# Reviewing a minibinder against DNA polymerase III subunit chi

The target is the chi subunit of DNA polymerase III from Gammaproteobacteria, part of the machinery that copies the bacterial chromosome. The site combines parts of two helices, a short stretch of strand and the neighboring loops, presenting aromatic rings among polar and charged groups.

Target sequence: MTRIDFYILNSPSPEARLQYACRLAHKAWQQNRHVYLHCADEAEASQLDALLWSFRPDSFLPHALHSDQPNEAVVCGWGHDPSPHHDLLINLSNDTPDFFSRFNRLAEILVEHDPILVPARERFRFYRKRGYPLNTHQIRIAG

Starting binder sequence: NILEKQIKIAEEIIEEAKKEIGTGISLEKLFRKSINKLGREVKELKQKLGIDLDSEESQKENLKAKEKFIDLFEEEVVLPV

Co-folded model of the target and the binder:
């Protein structure tokens, strides 16, 4: 059953959310997990693809757009088919991806920004009602 | 030493990239393919040797290897084109 983690950042910044997504993807990759970052659209996926290159100076994190290299260790997508990924889903959209239960783990990242926060609370209630294992993590961001 | 092994991996990947020049691949795509391969091989090397991937020393080694790779890619792949 998919394990769901909510990371609650003490920041109002959508950019801080994307930075944290990159850090989660990097940690998961170091633990030999493959990562699918589900974005709202192609523009966000492209932004995240570029950020995965630059978020840490020492990063070699192997990554690509799902449309270019679906088999890469970390991919950014916006579609309905995450194949072949099944380890970690990081949801950066405002929706519950219909494929989320195919993953071992789902990460939700929240910031103090209502267009992100309000839909995410609805997803939290949805997961809780369905009986998924849920954990919440309070994350302090210094900037 | 570990940094020497990382640099040898980088050098081998550069030689592979040079063989793809003239096949129609863009320099941007070639760089992305090559740096992704470097990341995979360096992680595999360090895990095989039991090295902590998050240590400050490991991060400094990765940065040096990445910088060397970027220099080699520009000098041996980009500039000759």
């Amino acid at each position: 059953m998919t394990r769901i983690d909510f990371y609650i950042l003490n920041s109002p910044s959508p950019e801080a959310r994307l930075q944290y997504a990159c850090r989660l993807a990097h940690k998961a990759w170091q633990q030999n997990r493959h990562v699918y970052l589900h974005c709202a659209d192609e523009a966000e996926a492209s932004q995240l693809d570029a950020l995965l290159w630059s978020f840490r100076p020492d990063s070699f994190l192997p990554h690509a757009l799902h449309s270019d290299q679906p088999n890469e260790a970390v991919v950014c997508g916006w579609g309905h088919d995450p194949s072949p990924h099944h380890d970690l889903l990081i949801n950066l959209s405002n929706d519950t991806p219909d494929f989320f239960s195919r993953f071992n783990r789902l990460a939700e990242i929240l910031v103090e920004h209502d267009p992100i926060l309000v839909p995410a609370r609805e997803r939290f209630r949805f997961y809780r009602k369905r009986g998924y294992p849920l954990n919440t993590h309070q994350i302090r961001i210094a900037g | 030493n570990i940094l020497e092994k990382q640099i040898k991996i980088a050098e081998e990947i550069i030689e592979e990239a040079k063989k793809e020049i003239g096949t129609g691949i863009s320099l941007e795509k070639l760089f992305r393919k090559s740096i992704n391969k470097l990341g995979r091989e360096v992680k595999e090397l360090k895990q095989k040797l039991g090295i902590d991937l998050d240590s400050e020393e490991s991060q400094k080694e990765n940065l040096k290897a990445k910088e060397k790779f970027i220099d080699l890619f520009e000098e041996e792949v980009v500039l000759p084109v």

The 81-residue binder meets the site with its second and third helices and the loop between them. All structures and changes in binding described here are predictions, not measurements. Each variant is made from the best design so far, the incumbent, and compared with it.

## Helix 2 and the target's aromatic surface

With R40T+K43Y, predicted affinity decreases. Binder R40 lies against target P62 and forms a salt bridge with target E72, whereas the short threonine only grazes the proline. Binder Y43 touches target W29 and Q30, exchanging the lysine's hydrogen bonds to target N32 and the W29 backbone for one to the Q30 backbone. The lost salt bridge is a plausible cost, although either mutation could be responsible.

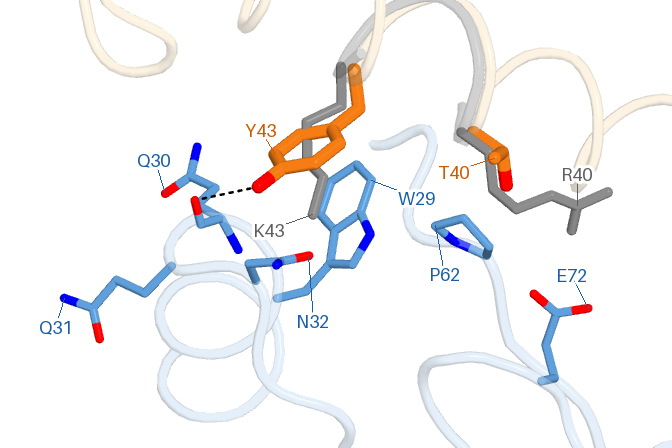
K43Y and R40T near target W29, Q30, N32, P62 and E72, with old side chains gray, new ones orange and target residues blue. Throughout, dashed lines are the polar contacts of just the one model drawn; the text counts only contacts that most of the models share.

L38N+A65S comes out far behind in the prediction. Binder L38, in helix 2, rests on target F60, which the polar asparagine scarcely reaches. Binder S65, in helix 3, makes more contact with that ring than alanine does, but binder V42 loses it, and binder L63 loses target D58. Thinning the hydrophobic cover over the phenylalanine probably hurts.

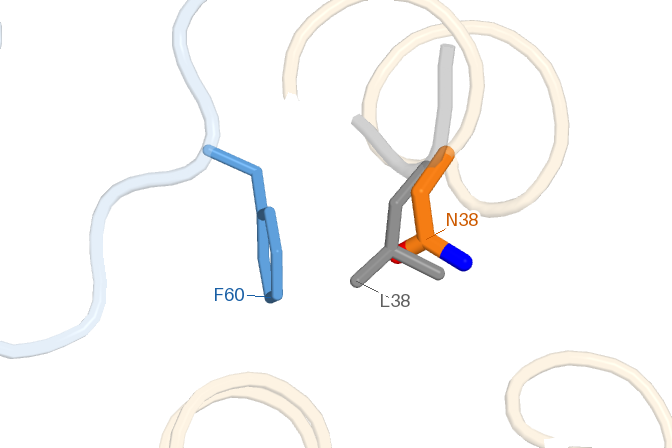
L38N beside target F60.

For N36H+R40Y, the predicted effect is positive. Binder N36 touches target P62 and hydrogen-bonds to the backbone of target H63; histidine gives up that bond but lies against target W53, P62 and H63. Binder Y40 stays on the proline and replaces the salt bridge to target E72 with a hydrogen bond. Meanwhile, binder R32 gains contact with target W53 and binder K66 loses it. Flat rings may suit this ring-rich surface, though their contributions cannot be separated. Both mutations carry forward into the new incumbent.

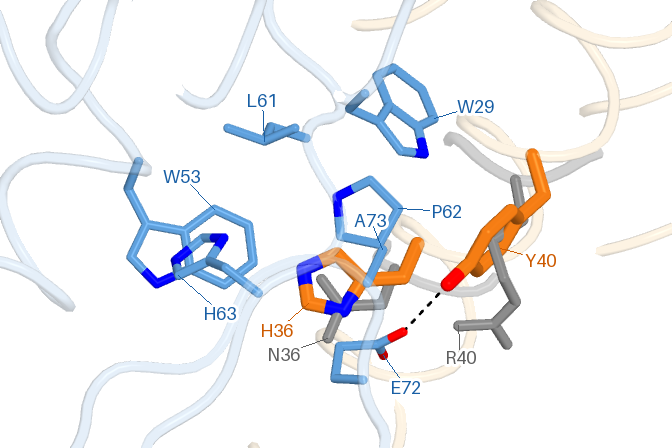
N36H and R40Y among target W29, W53, L61, P62, H63, E72 and A73.

Predicted affinity decreases sharply with G39V+L53S+N62R, and no reliable pose emerges. In the incumbent, binder G39 just brushes target W29 and F60, binder L53 leans on target Q30, and binder N62 touches target F60. Valine might crowd a spot where glycine lets the helix sit close, but the uncertain structure cannot establish this.

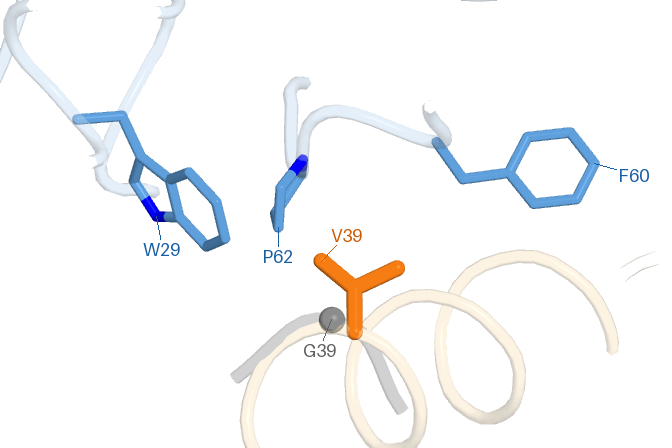
G39V with target W29, F60 and P62.

Y40I+L63F also falls far behind the incumbent in the prediction. Binder I40 still contacts target P62 but has no hydroxyl to offer target E72. In helix 3, binder F63 meets the same target residues as the leucine, P57 and D58. The clearest change is the missing bond to the glutamate, which suggests that hydrophobic contact alone is insufficient at position 40.

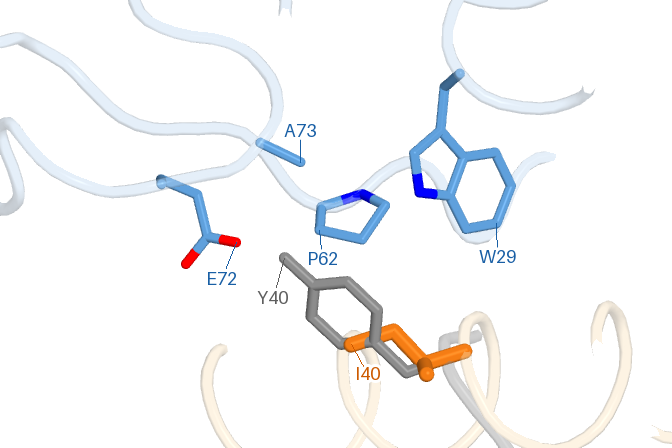
Y40I near target W29, P62, E72 and A73.

The predicted effect of H36T+Y40W+D54E is strongly negative. Binder T36 retains target P62 but loses target W53 and H63. Binder W40 spreads across target W29, P62 and A73 without bonding to E72. In the incumbent's loop, binder D54 forms salt bridges with target K27 and R56 and a hydrogen bond with Q30; glutamate keeps the latter partners but misses K27. The larger ring apparently cannot compensate for these combined losses.

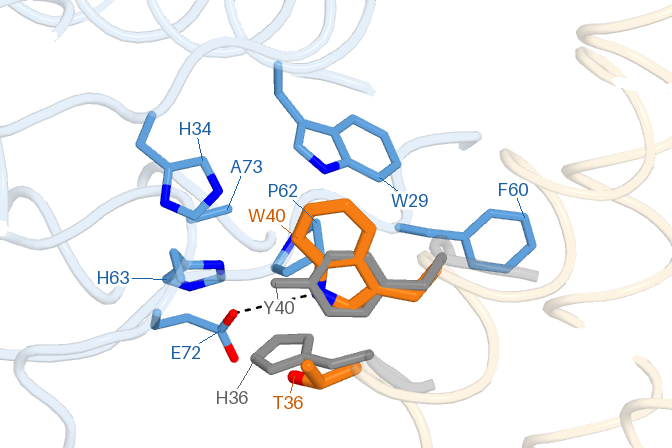
Y40W and H36T with target W29, F60, P62, H63, E72 and A73.

## The target loop around F60 and its flanks

L38H+V42I+L63M brings a large decrease in predicted affinity. Binder H38 and I42 still touch target F60, and binder M63 still touches target P57 and D58. Elsewhere, binder R32 and H36 lose target W53, while binder K66 picks it up and binder I35 gains target F60. With the mutated positions keeping their partners, the contacts explain little; a subtler mismatch of shape or polarity is possible.

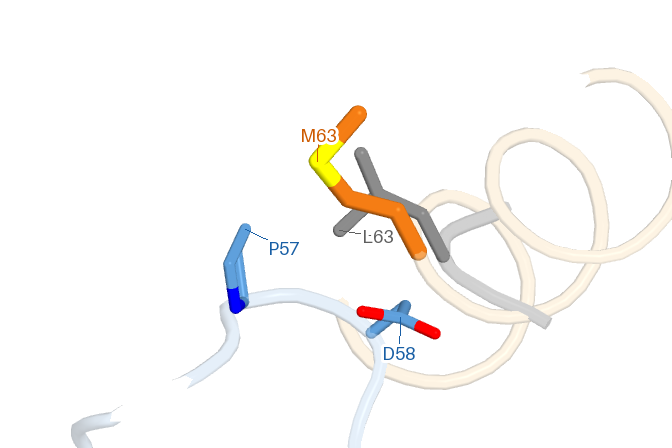
L63M beside target P57 and D58.

With K43Y+L53Q+N62H, the binder comes out far behind in the prediction, and its placement is uncertain. The mutations replace binder K43, which bonds to target W29 and N32, binder L53 on target Q30, and binder N62 on target F60. This variant and G39V+L53S+N62R both alter binder positions 53 and 62, which casts suspicion on that pair without singling out either.

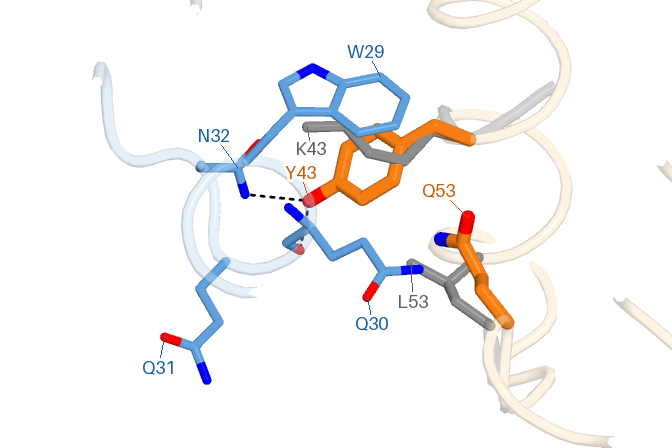
K43Y and L53Q near target W29, Q30, Q31 and N32.

Predicted affinity decreases substantially for H36R+V42I. Binder R36 keeps target P62, hydrogen-bonds to the backbone of target H63 and adds a salt bridge with target E72, but loses the histidine's close fit against W53 and H63. Binder I42 remains on target F60. An added salt bridge is therefore no guarantee of a predicted gain: the ring may matter more, or isoleucine may be too bulky.

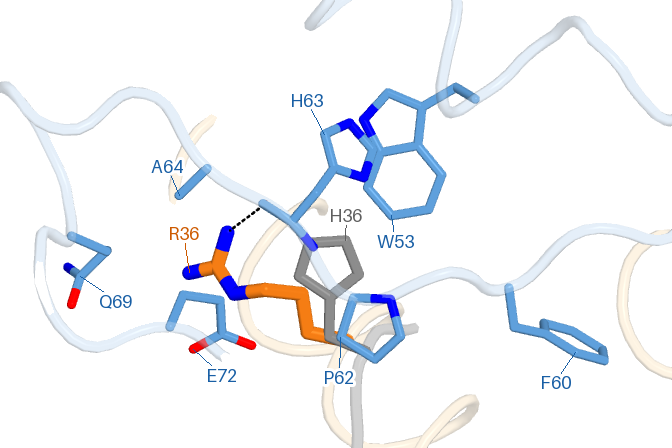
H36R among target W53, F60, P62, H63, Q69 and E72.

R32I+H36R+D54E has a negative predicted effect. Binder R32 pairs with target D49, lies along target W53 and bonds to the backbone of target H63; isoleucine keeps only a glancing contact with the tryptophan. Binder R36 again trades ring contacts for a backbone hydrogen bond, now without the E72 salt bridge, and binder E54 again misses target K27. The decrease is smaller than for H36R+V42I, hinting that V42I carries its own cost.

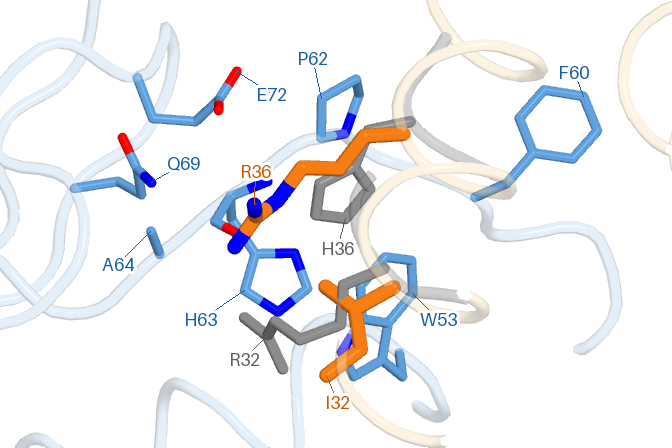
H36R and R32I near target W53, P62, H63, A64 and E72.

V42D+K43E lands far behind in the prediction, with no dependable binding pose. In the incumbent, binder V42 covers part of target F60, and binder K43 lies on target W29 while donating hydrogen bonds. Carboxylates are costly to strip of water and cannot donate those bonds, so two of them probably suit this aromatic patch poorly.

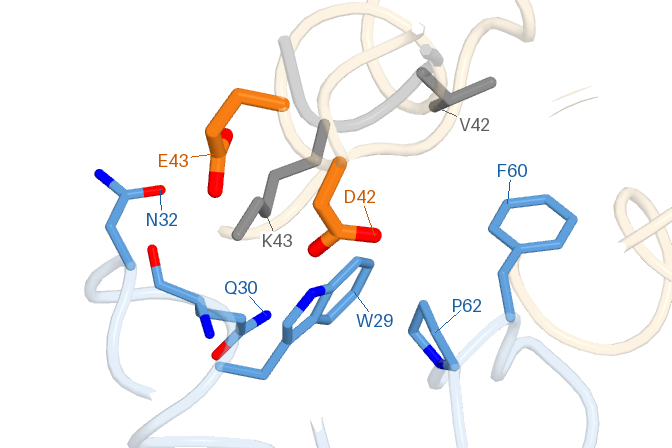
V42D and K43E, laid onto the earlier design's pose, with target W29, Q30, N32, F60 and P62.

For H36V+Q47N+K66F, predicted affinity decreases greatly, and the complex cannot be modelled with confidence. Besides the ring at binder H36, the mutations remove binder Q47, which bonds to the backbone of target Q30, and binder K66, which bonds to the backbone of target P57 and S59 while touching F60. Asparagine may be too short for the first job, and phenylalanine has no side-chain donor for the second.

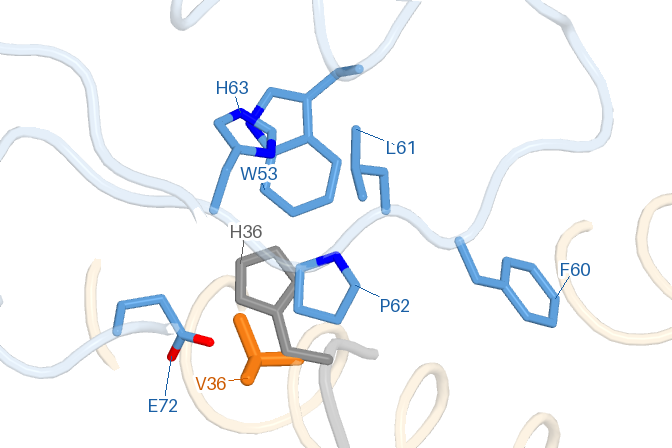
H36V beside target W53, F60, L61, P62, H63 and E72.

## The binder loop and neighboring helices

The predicted effect of R32N+D54H+N62Y is heavily negative, and the pose is again unreliable. The mutations take away the charges that pair binder R32 with target D49 and binder D54 with target K27 and R56. They also put a bulky ring at binder position 62, next to target F60. Lost charge pairing and crowding are both reasonable explanations, but neither can be checked.

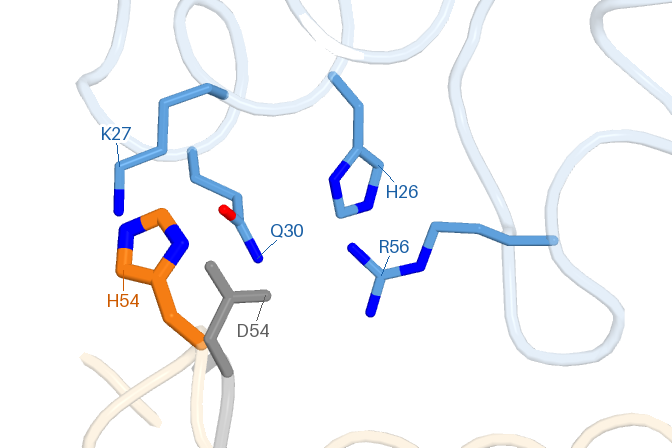
D54H, laid onto the earlier design's pose, near target H26, K27, Q30 and R56.

L53A+D54N+N62D trails far behind in the prediction. Binder A53 hardly reaches target Q30, and neutral N54 holds no lasting contact, giving up the aspartate's bonds to target K27, R56 and Q30. Binder D62 stays on target F60 but brings a negative charge close to target D58. A loosened loop and like-charge repulsion probably both contribute.

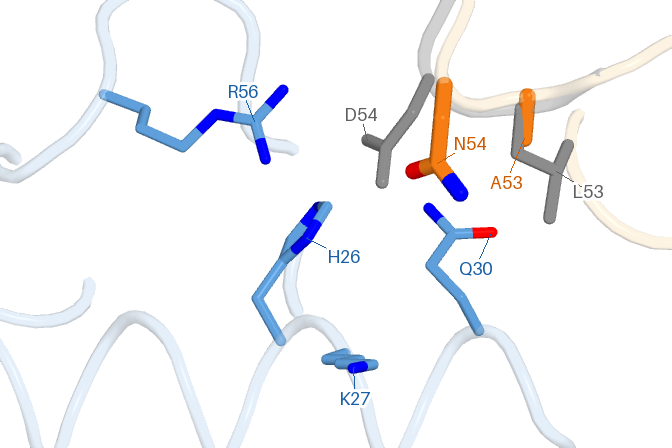
D54N and L53A with target H26, K27, Q30 and R56.

With Q6M+K43L+Q59I, predicted affinity increases. Binder L43 gives up the lysine's hydrogen bonds and nestles against target W29 and Q30. Binder I59 touches target D58 as the glutamine does, and position 6, in helix 1, has no persistent target contact before or after. Binder H36 gains a hydrogen bond to the backbone of target L61, and binder N62 gains contact with target D58. Binder D54 loses target Q30 and R56 but keeps K27.

Leucine's compact, nonpolar shape may suit the tryptophan. However, tyrosine reaches the same target residues in R40T+K43Y, which comes out behind in the prediction, and neither mutation is tested alone. Q6M, K43L and Q59I all carry forward.

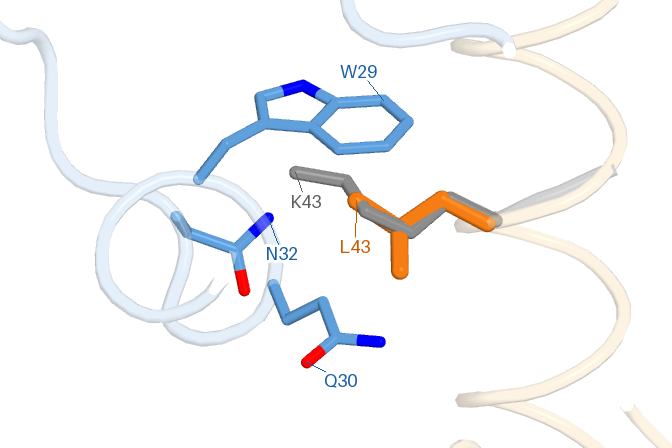
K43L against target W29, Q30 and N32.

S26T+K60E+D71S leaves predicted affinity essentially unchanged. None of these binder positions contacts the target consistently, before or after mutation, which fits the neutral result. Binder F31 loses its contact with target W53 without an evident penalty. The incumbent stays.

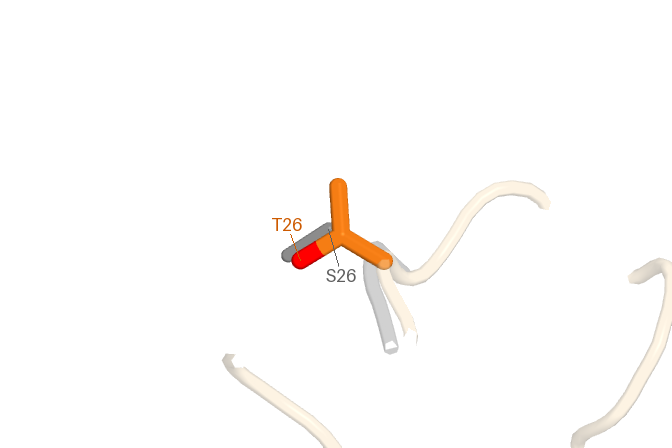
S26T, with no target residue close enough to be drawn.

## What the target asks of a binder

The best design is the starting binder with Q6M+N36H+R40Y+K43L+Q59I. It comes out far ahead of the start in the prediction, and its interface is modelled with confidence.

Final binder sequence: NILEKMIKIAEEIIEEAKKEIGTGISLEKLFRKSIHKLGYEVLELKQKLGIDLDSEESIKENLKAKEKFIDLFEEEVVLPV

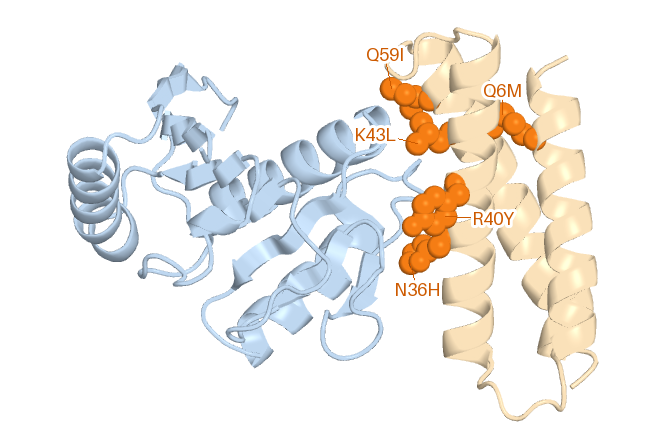
The final complex, with the target pale blue, the binder pale orange and side chains that differ from the start as orange spheres.

Every variant combines mutations, so preferences at single positions remain inferences. The predictions favor a helix 2 that covers the target's rings with closely fitting side chains. Binder F31, I35 and H36 meet target W53, with the histidine also reaching target P62, H63 and the L61 backbone. Binder L38 and V42 cover target F60, a compact hydrophobic L43 lies on target W29, and G39 leaves room between those rings. Binder position 40 appears to need both contact with target P62 and a polar group that reaches E72, as tyrosine provides.

Around this core, the predictions favor keeping binder R32 paired with target D49, binder D54 paired with target K27, and binder L53 and Q47 at target Q30. In helix 3, binder I59, N62 and L63 line the target loop around D58, while binder K66 donates hydrogen bonds to its backbone.

The predictions argue against polar or acidic replacements at binder positions 38 and 42, extra bulk at 39 and 42, a negative charge near target D58, and trading away the histidine at 36 or the donor at 66. They favor preserving the charge pairs at the edges while fitting side chains closely to the aromatic center.